# Side-chain changes in a minibinder against a Roseobacteraceae Hint domain

The site on this Hedgehog/Intein (Hint) domain-containing protein from Roseobacteraceae poses a problem of mixed chemistry. Nonpolar side chains on its strands and helices lie beside loops bearing acidic residues and exposed backbone groups, so a binder has to cover greasy surface without stranding polar atoms away from water. All structures and outcomes described here were computed, and none was measured in the laboratory.

Target sequence: MKPNTVGRAGGQSPLSHPYSTPMDDIGFLSGTILLTQDGEMPVEFISAGDKIITRDAGFVKVQGVTRGLLTTRAISFAAGSLGDTRPDQDLILPAGQPVLIRDWRAKAMFGAPQAMVRADALLDGEFIRDLGEQEMELFQLRFDSSHILYAGGLELGAQTLAAEIRPAA

Starting binder sequence: QEEERNYGGITMFAPPSRRNRLKAAKEAYEAMKKEAKDDSPESRRELRQMERFIQYLIKRLLKEEEEEEEQ

In silico complex, binder last:
């Protein structure tokens, strides 16, 4: 019996549909620097109760942190690849990580000054590159609602983790 | 599932198809070349980023077409 590992075909949704990203290919690698109430902090030192600076709501309390090994496609972002010197250093993100874009890409793709898209939509083969599937230790911050964080010099989406909110035990 | 589709008031959208992204990037590139050709390092860098994005999408679309024709 042969294992069936064929992934989903590269079909695309029609343009301009709202989209949520799968929870198993989001998060921050160990060493990713977040802006917190106490200054810059690597993500692995953040705990529930810490306050994180958000783009949308100022300081917001972290409700929990999920840490785990996930195998997913890794996307490398060269420093400055998203304009305004963003990110401020090379950064690796999982393929599904929501990224705020505010440069020419947002207007071109969505007719808007800014938009959230998954990291792998930004691939250009040189400055933003697909590293293939990687086993990564990822940290996922949980909040009461979705927020945009400053992480690795980018504006990155963070959302409520549904698995921790399931009411029926 | 009713996962978060919005982050801080900003909607997350599925990316357009590769063909639509290519069309949009080409239009943005030509508009930038016509309207404001200041020689700033930032302008030159943006143009180069647009060029790479365009070249990547063309390469991916050509590869998809070749695979389809071989069937």
């Amino acid at each position: 019996m042969k294992p069936n590992t064929v992934g989903r075909a590269g079909g695309q949704s029609p343009l301009s549909h709202p989209y949520s990203t799968p929870m198993d290919d989001i998060g921050f690698l160990s060493g990713t620097i977040l802006l917190t109430q106490d200054g810059e902090m690597p993500v692995e030192f953040i705990s529930a109760g810490d306050k994180i600076i958000t783009r949308d709501a100022g300081f917001v309390k972290v409700q929990g942190v999920t840490r785990g090994l996930l195998t997913t496609r890794a996307i490398s972002f060269a420093a400055g690849s998203l304009g305004d010197t963003r990110p401020d250093q090379d950064l690796i993100l999982p393929a599904g990580q929501p990224v705020l874009i505010r440069d020419w890409r947002a207007k071109a793709m969505f007719g808007a000054p800014q938009a959230m898209v998954r990291a792998d939509a930004l691939l250009d083969g040189e400055f933003i590159r697909d590293l293939g599937e990687q086993e990564m230790e990822l940290f996922q911050l949980r909040f009461d609602s979705s927020h945009i964080l400053y992480a690795g010099g980018l504006e990155l989406g963070a959302q409520t983790l549904a698995a921790e909110i399931r009411p029926a035990a | 599932q009713e996962e978060e589709r919005n982050y801080g008031g900003i909607t997350m959208f599925a990316p357009p198809s590769r063909r639509n992204r290519l069309k949009a990037a080409k239009e943005a590139y030509e508009a930038m070349k016509k309207e404001a050709k200041d020689d700033s390092p930032e302008s030159r860098r943006e143009l180069r980023q647009m060029e790479r994005f365009i070249q990547y999408l063309i390469k991916r679309l050509l590869k998809e077409e070749e695979e389809e024709e071989e069937q």

The 71-residue binder began with an extended loop, followed by two helices. Each variant was compared with its parent, the best design up to that point.

## Tyr7 to Trp and Gln49 to Leu

Changing Tyr7 to Trp in the loop and Gln49 to Leu in the second helix was predicted to impair binding severely. Tyr7 had lain against target Pro98, Met116, Ile148 and their neighbors, hydrogen bonding to Gln159. Trp occupied much the same patch but bonded to the backbone of target Ala158 instead, and binder Ile10 lost some packing. Leu49 could not reproduce the glutamine's hydrogen bonds to the backbone of target Gly80 and Ser81. Either change could have been responsible.

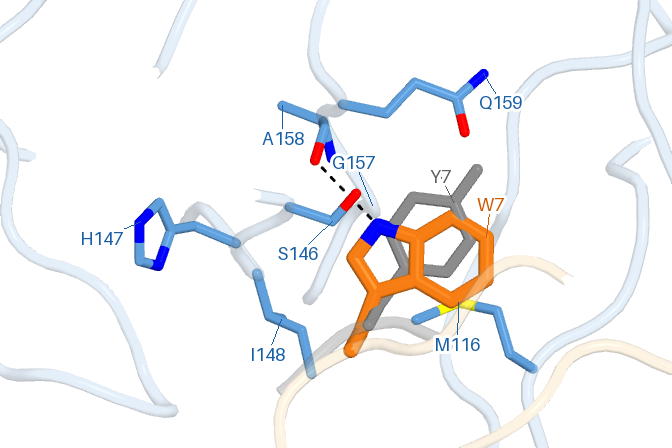
Tyr7 to Trp near target Met116, Ile148, Ala158 and Gln159, with the old side chain gray, the new one orange and target residues blue. Only one of the repeated predictions is pictured each time, with dashes for its possible hydrogen bonds; some don't hold up in repeat predictions, and the text doesn't count them.

## Gln1 to Val and Pro15 to Tyr

The calculation strongly disfavored the loop changes Gln1 to Val and Pro15 to Tyr. Position 1 had no lasting contact in either form. Pro15 had rested on target Ala121; Tyr added a hydrogen bond to that residue's backbone and reached Asp120, but binder Pro16 left target Met109. Proline's restraint on the loop may have been worth more than the added contacts.

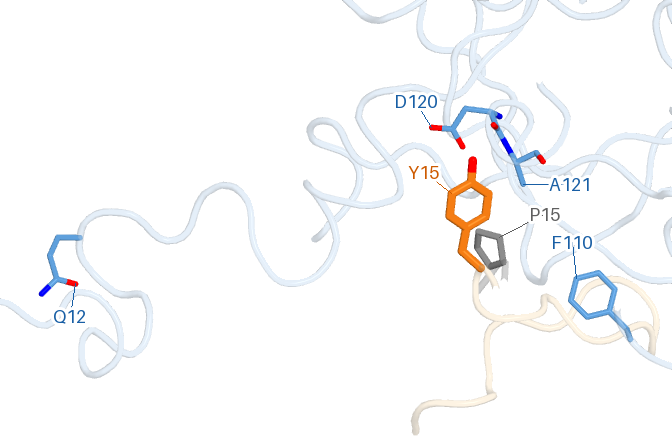
Pro15 to Tyr, with target Phe110, Asp120 and Ala121.

## Arg5 to Pro

Changing Arg5 to Pro left predicted binding about the same. This loop arginine had no stable partner, and the proline only grazed target Tyr19 and Ser20 as the binder shifted position.

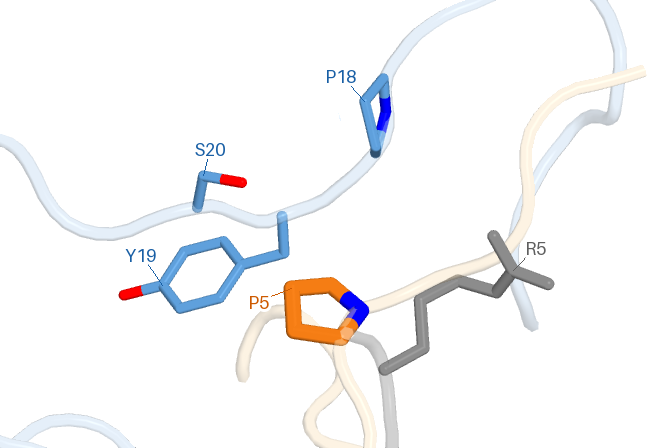
Arg5 to Pro beside target Pro18, Tyr19 and Ser20.

## Glu4 to Asp and Tyr7 to His

Together, Glu4 to Asp and Tyr7 to His were predicted to impair binding. Neither acid at loop position 4 engaged the target. His7 kept none of the tyrosine's contacts, and the binder moved. A smaller, more polar ring was probably a poor match for the nonpolar strand surface around target Pro98 and Ile148.

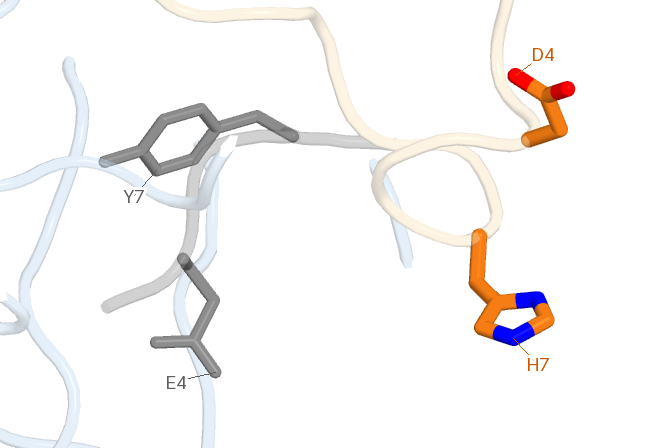
Tyr7 to His and Glu4 to Asp, with the old binder overlaid on the new pose and no target residue near enough to draw.

## Thr11 to Pro

The calculation was essentially indifferent to changing Thr11 to Pro. Thr11, in the loop, had only brushed target Met116. With proline, the binder shifted and formed a main-chain hydrogen bond to that residue, without evident benefit.

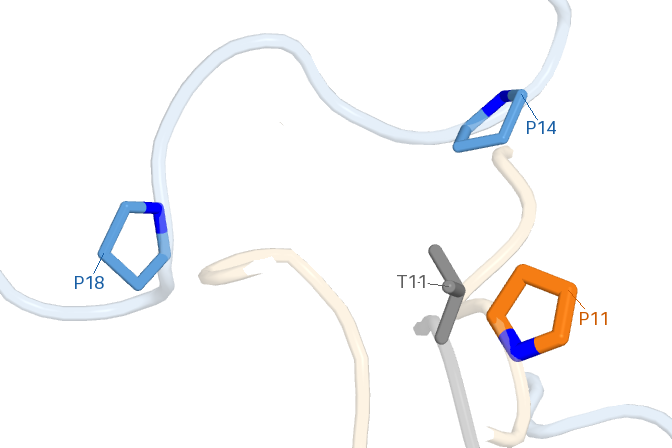
Thr11 to Pro, with target Pro14 and Pro18.

## Ala25 to Leu

In the first helix, changing Ala25 to Leu was disfavored by the calculation. Leu packed against target Trp104, which Ala had scarcely reached. However, binder Pro16, Ala24 and Arg52 lost contact with target Met109, Ala108 and Asp124, respectively, suggesting that the extra bulk disturbed the surrounding fit.

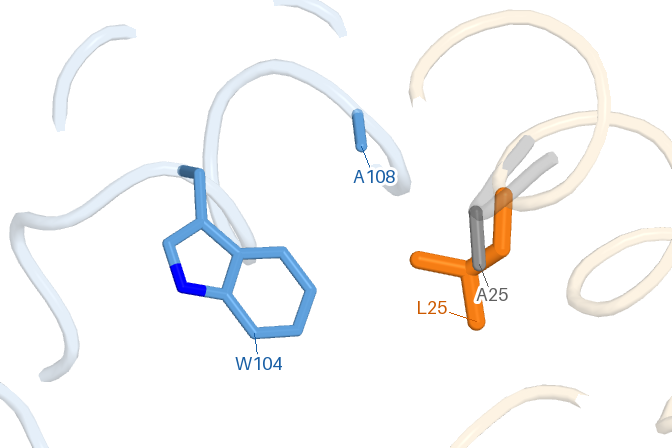
Ala25 to Leu next to target Trp104 and Ala108.

## Met50 to Tyr

Changing Met50 to Tyr was predicted to impair binding greatly. Both side chains packed on target Trp104 from the second helix, but the variant lost the contact of binder Pro16 with target Met109 and the hydrogen bond from binder Gln49 to target Ser81. Flexible methionine may have adapted to the indole in a way that a rigid ring could not.

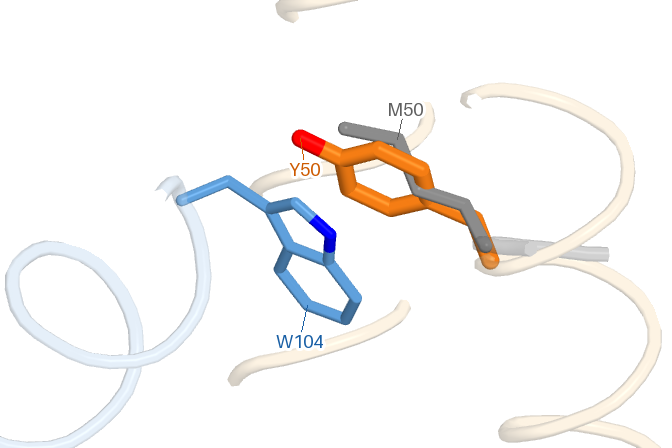
Met50 to Tyr against target Trp104.

## Phe13 to Leu

Predicted binding changed little when Phe13 was changed to Leu. This loop position kept its packing on target Phe110 and its main-chain hydrogen bond with Met116, although the binder shifted and its Ile10 lost contacts. An aromatic ring appeared dispensable here.

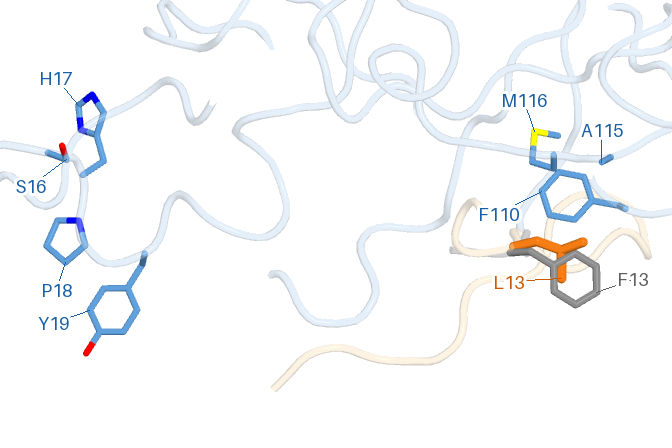
Phe13 to Leu, with target Pro18, Phe110 and Met116.

## Glu4 to Arg and Glu42 to Lys

Two charge reversals, Glu4 to Arg in the loop and Glu42 to Lys in the second helix, were about neutral in the calculation. Neither glutamate had a consistent partner. Arg4 found none either, and Lys42 made only glancing contact with target Asp84, so these charges probably stayed largely in water.

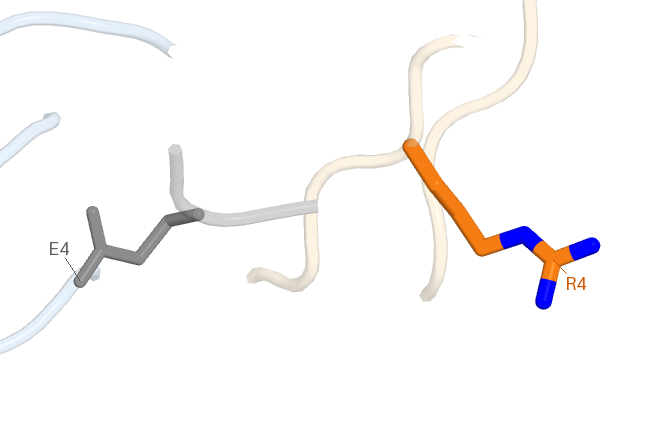
Glu4 to Arg, with the old binder overlaid on the new pose and no target residue within drawing range.

## Ile10 to Trp

Changing Ile10 to Trp was strongly disfavored. From the loop, Ile10 had contacted target Leu100, Gln114, Ala115, Met116 and Ile148. In a shifted pose, Trp hydrogen bonded to the backbone of target His147 and took over the patch around Pro98, Met116 and Ser146, which binder Tyr7 lost. The two large rings apparently competed for one surface.

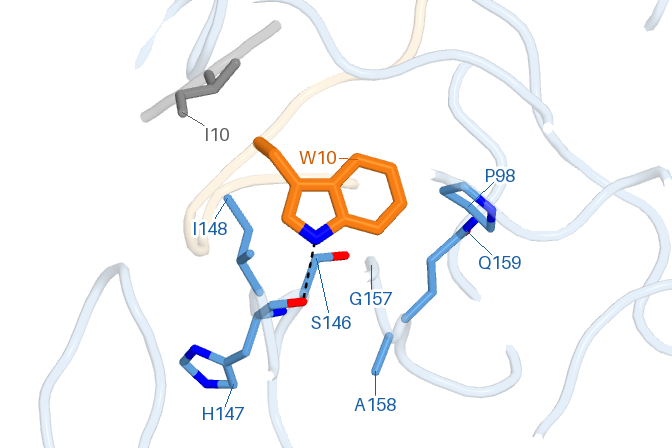
Ile10 to Trp among target Pro98, Ser146, His147 and Ile148.

## Ala24 to Thr and Gln49 to Thr

Changing Ala24 to Thr and Gln49 to Thr made little difference to predicted binding. In the first helix, Thr24 kept the packing on target Ala108 and added a hydrogen bond to its backbone. The short Thr49 gave up the bonds to target Gly80 and Ser81. A gain may have offset a loss, or neither may have mattered much.

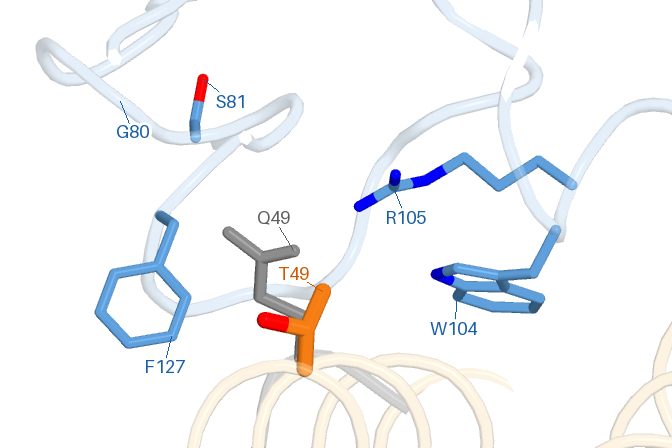
Gln49 to Thr, with target Gly80, Ser81, Trp104, Arg105 and Phe127.

## Asn6 to Leu and Ala14 to Ile

The loop changes Asn6 to Leu and Ala14 to Ile were predicted to impair binding. Before and after, position 6 only skimmed target Ser146, and position 14 target Phe110. The added nonpolar bulk thus found no real packing, while binder Pro16 and Ala24 withdrew from target Met109 and Ala108.

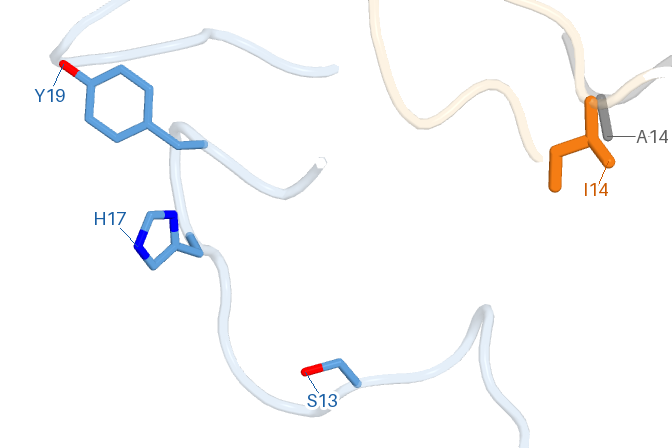
Ala14 to Ile near target Ser13, His17 and Tyr19.

## Arg21 to Pro and Gln49 to Met

The calculation disfavored changing Arg21 to Pro together with Gln49 to Met. Pro21 still touched target Met109 but lacked the arginine's hydrogen bond to the Ala121 backbone, and proline can also strain a helix such as this first one. Met49 packed on target Ser81 and Phe127 without hydrogen bonding. The binder shifted, and its Pro15 and Pro16 lost contacts. Since the bonds at position 49 had been lost harmlessly in the threonine variant, Pro21 was the likelier cause.

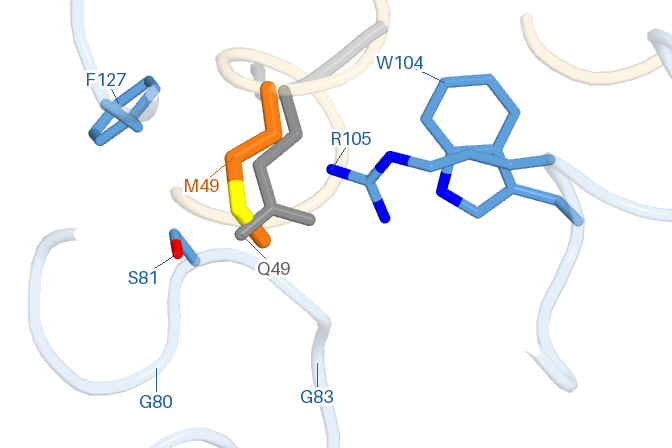
Gln49 to Met beside target Gly80, Ser81 and Phe127.

## Arg52 to Ala

Changing Arg52 to Ala was predicted to improve binding, and this variant became the parent. From the second helix, Arg52 had formed a salt bridge with target Glu126 and packed on Asp124 and Phe127. Ala kept only the packing on the latter two. The contacts alone did not explain the gain, although an exposed salt bridge may barely repay the cost of ordering a long side chain, and alanine suits a helix well.

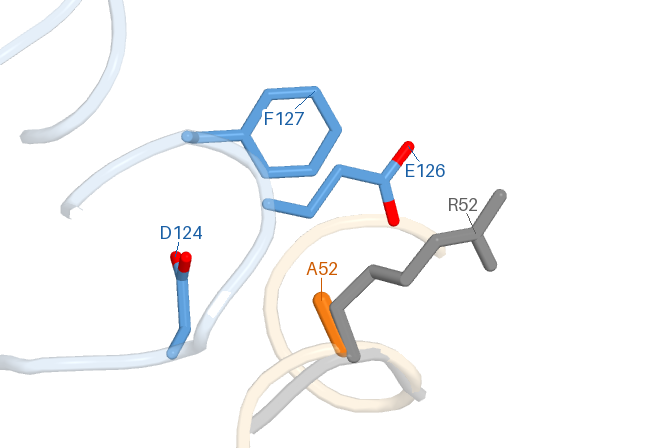
Arg52 to Ala facing target Asp124, Glu126 and Phe127.

## Ala28 to Phe

Changing Ala28 to Phe was neither favored nor disfavored. Ala28, in the first helix, had lain just within reach of target Trp104 and Ala108. Phe packed on both and on Lys107, so there was room for a ring, but the wider contact brought no predicted advantage.

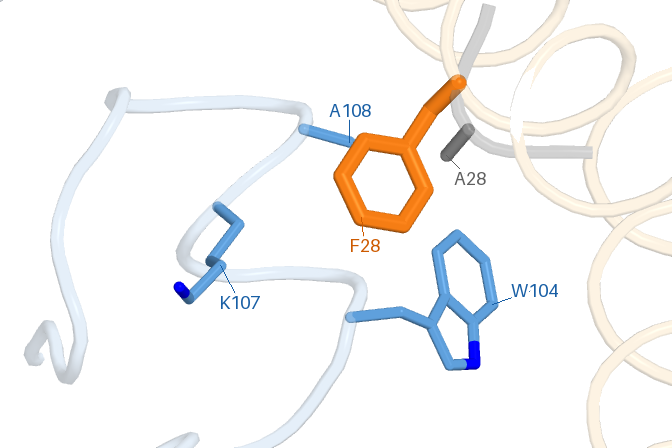
Ala28 to Phe against target Trp104, Lys107 and Ala108.

## Phe13 to Met and Ala14 to Pro

With Phe13 changed to Met and Ala14 to Pro, predicted binding stayed near that of the parent. Met13, like Leu before it, preserved the packing on target Phe110 and the main-chain bond with Met116. Pro14 remained as marginal to Phe110 as the alanine had been.

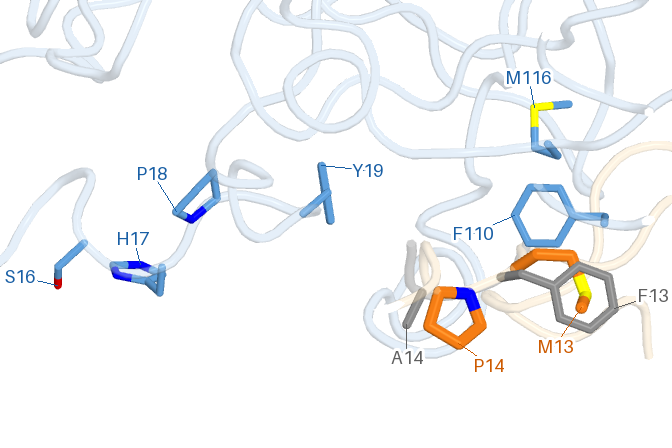
Phe13 to Met and Ala14 to Pro, with target His17, Pro18, Phe110 and Met116.

## Ala24 to Gly and Leu62 to Ala

Changing Ala24 to Gly and Leu62 to Ala was favored by the calculation, and both changes joined Ala52 in the new parent. Gly24 retained only a light touch on target Ala108, and position 62, in the second helix, stayed clear of the target. Binder Phe53 gained contact with target Met109, but it had also done so in disfavored variants. The contacts gave no clear reason for the improvement, and neither change could be credited alone.

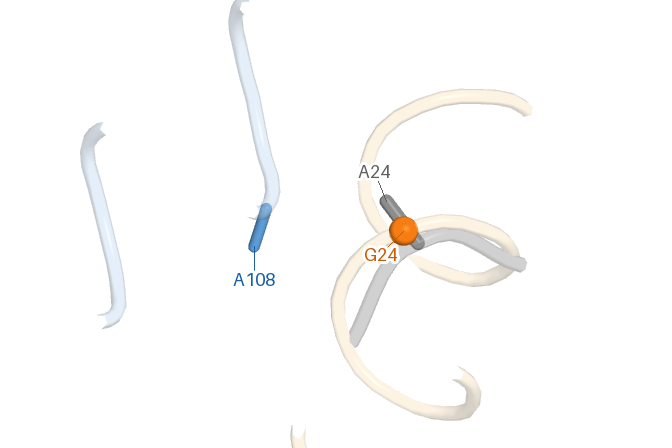
Ala24 to Gly opposite target Ala108.

## Met12 to Ala and Arg21 to Tyr

A large loss of binding was predicted on changing Met12 to Ala and Arg21 to Tyr. In this parent, Met12 packed on target Tyr19, Pro98, Met116, Val117 and Arg118 and shared a main-chain hydrogen bond with Tyr19. Ala12 kept only a faint contact with Met116. Tyr21 packed on target Met109 and Phe110 but lost the bond to Ala121. The binder shifted, and its Phe13 left target Ser16, His17 and Pro18. Removing methionine plausibly took away a nonpolar anchor for the loop, though Tyr21 may have contributed.

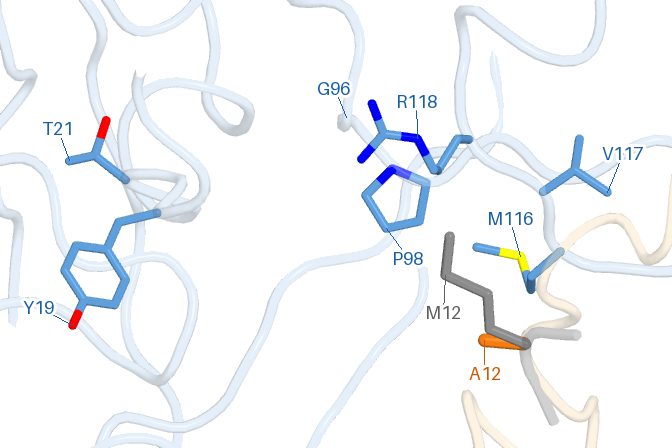
Met12 to Ala among target Tyr19, Pro98, Met116, Val117 and Arg118.

## Thr11 to Pro and Glu42 to Lys

Combining Thr11 to Pro with Glu42 to Lys had no appreciable effect on predicted binding. Position 11 traded packing on target Pro18 for a main-chain bond with Met116, and Lys42 again only approached target Asp84. As the binder shifted, its Ile10 regained contacts while its Met12 left target Tyr19, an apparently even exchange.

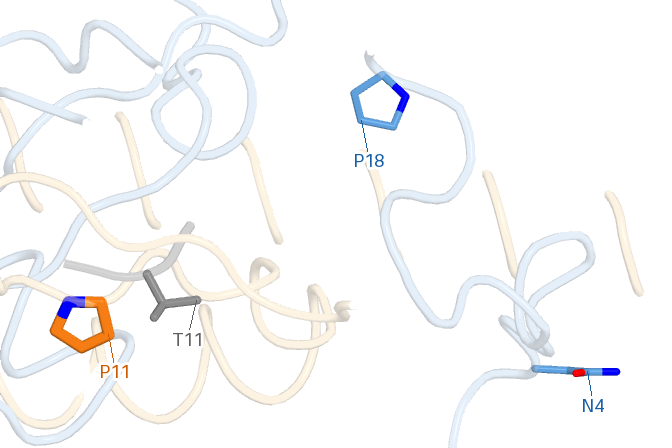
Thr11 to Pro, with target Asn4 and Pro18.

## The final design and what the site favors

The best design carried Ala24 to Gly, Arg52 to Ala and Leu62 to Ala. It was strongly favored over the starting binder, and its interface was predicted with confidence.

Final binder sequence: QEEERNYGGITMFAPPSRRNRLKGAKEAYEAMKKEAKDDSPESRRELRQMEAFIQYLIKRLAKEEEEEEEQ

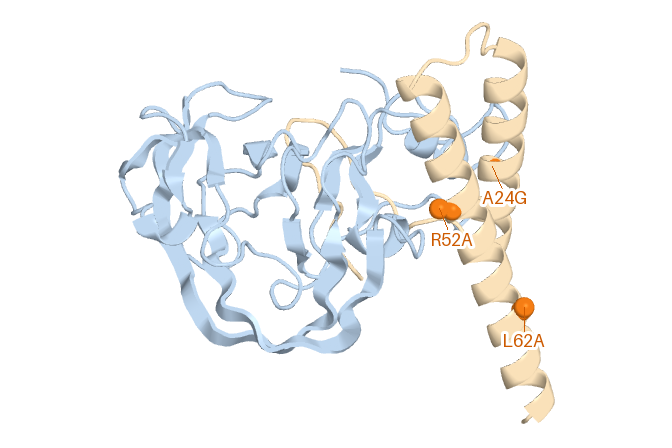
The final complex, with the target pale blue, the binder pale orange and the side chains that differ from the start as orange spheres.

In the binder's loop, the predictions favored keeping Tyr7 on the target surface around Pro98 and Ile148, a compact aliphatic residue at position 10, and the long nonpolar Met12 beside target Met116 and Val117. Position 13 accepted Phe, Leu or Met while its backbone paired with target Met116. Binder Pro15 and Pro16 covered target Ala121, Met109 and Phe110, and every variant that lost the Pro16 contact with Met109 was disfavored. The evidence for Tyr7, Met12 and Pro15 came from paired changes, as did that for Arg21 and its hydrogen bond to target Ala121.

On the helices, the calculations favored flexible Met50 against target Trp104 and small side chains at positions 25 and 52. Binder Phe53 and Tyr56 covered the target's Leu122 to Gly125 stretch but were never varied. Target Glu126 did not need a partner at position 52, and it paired with binder Arg48 in the final model.

Overall, the predictions argued against large rings at positions 10 and 50, extra bulk at position 25, and changes that loosened the loop's packing. Added contacts alone were a poor guide, since both favored variants made side chains smaller.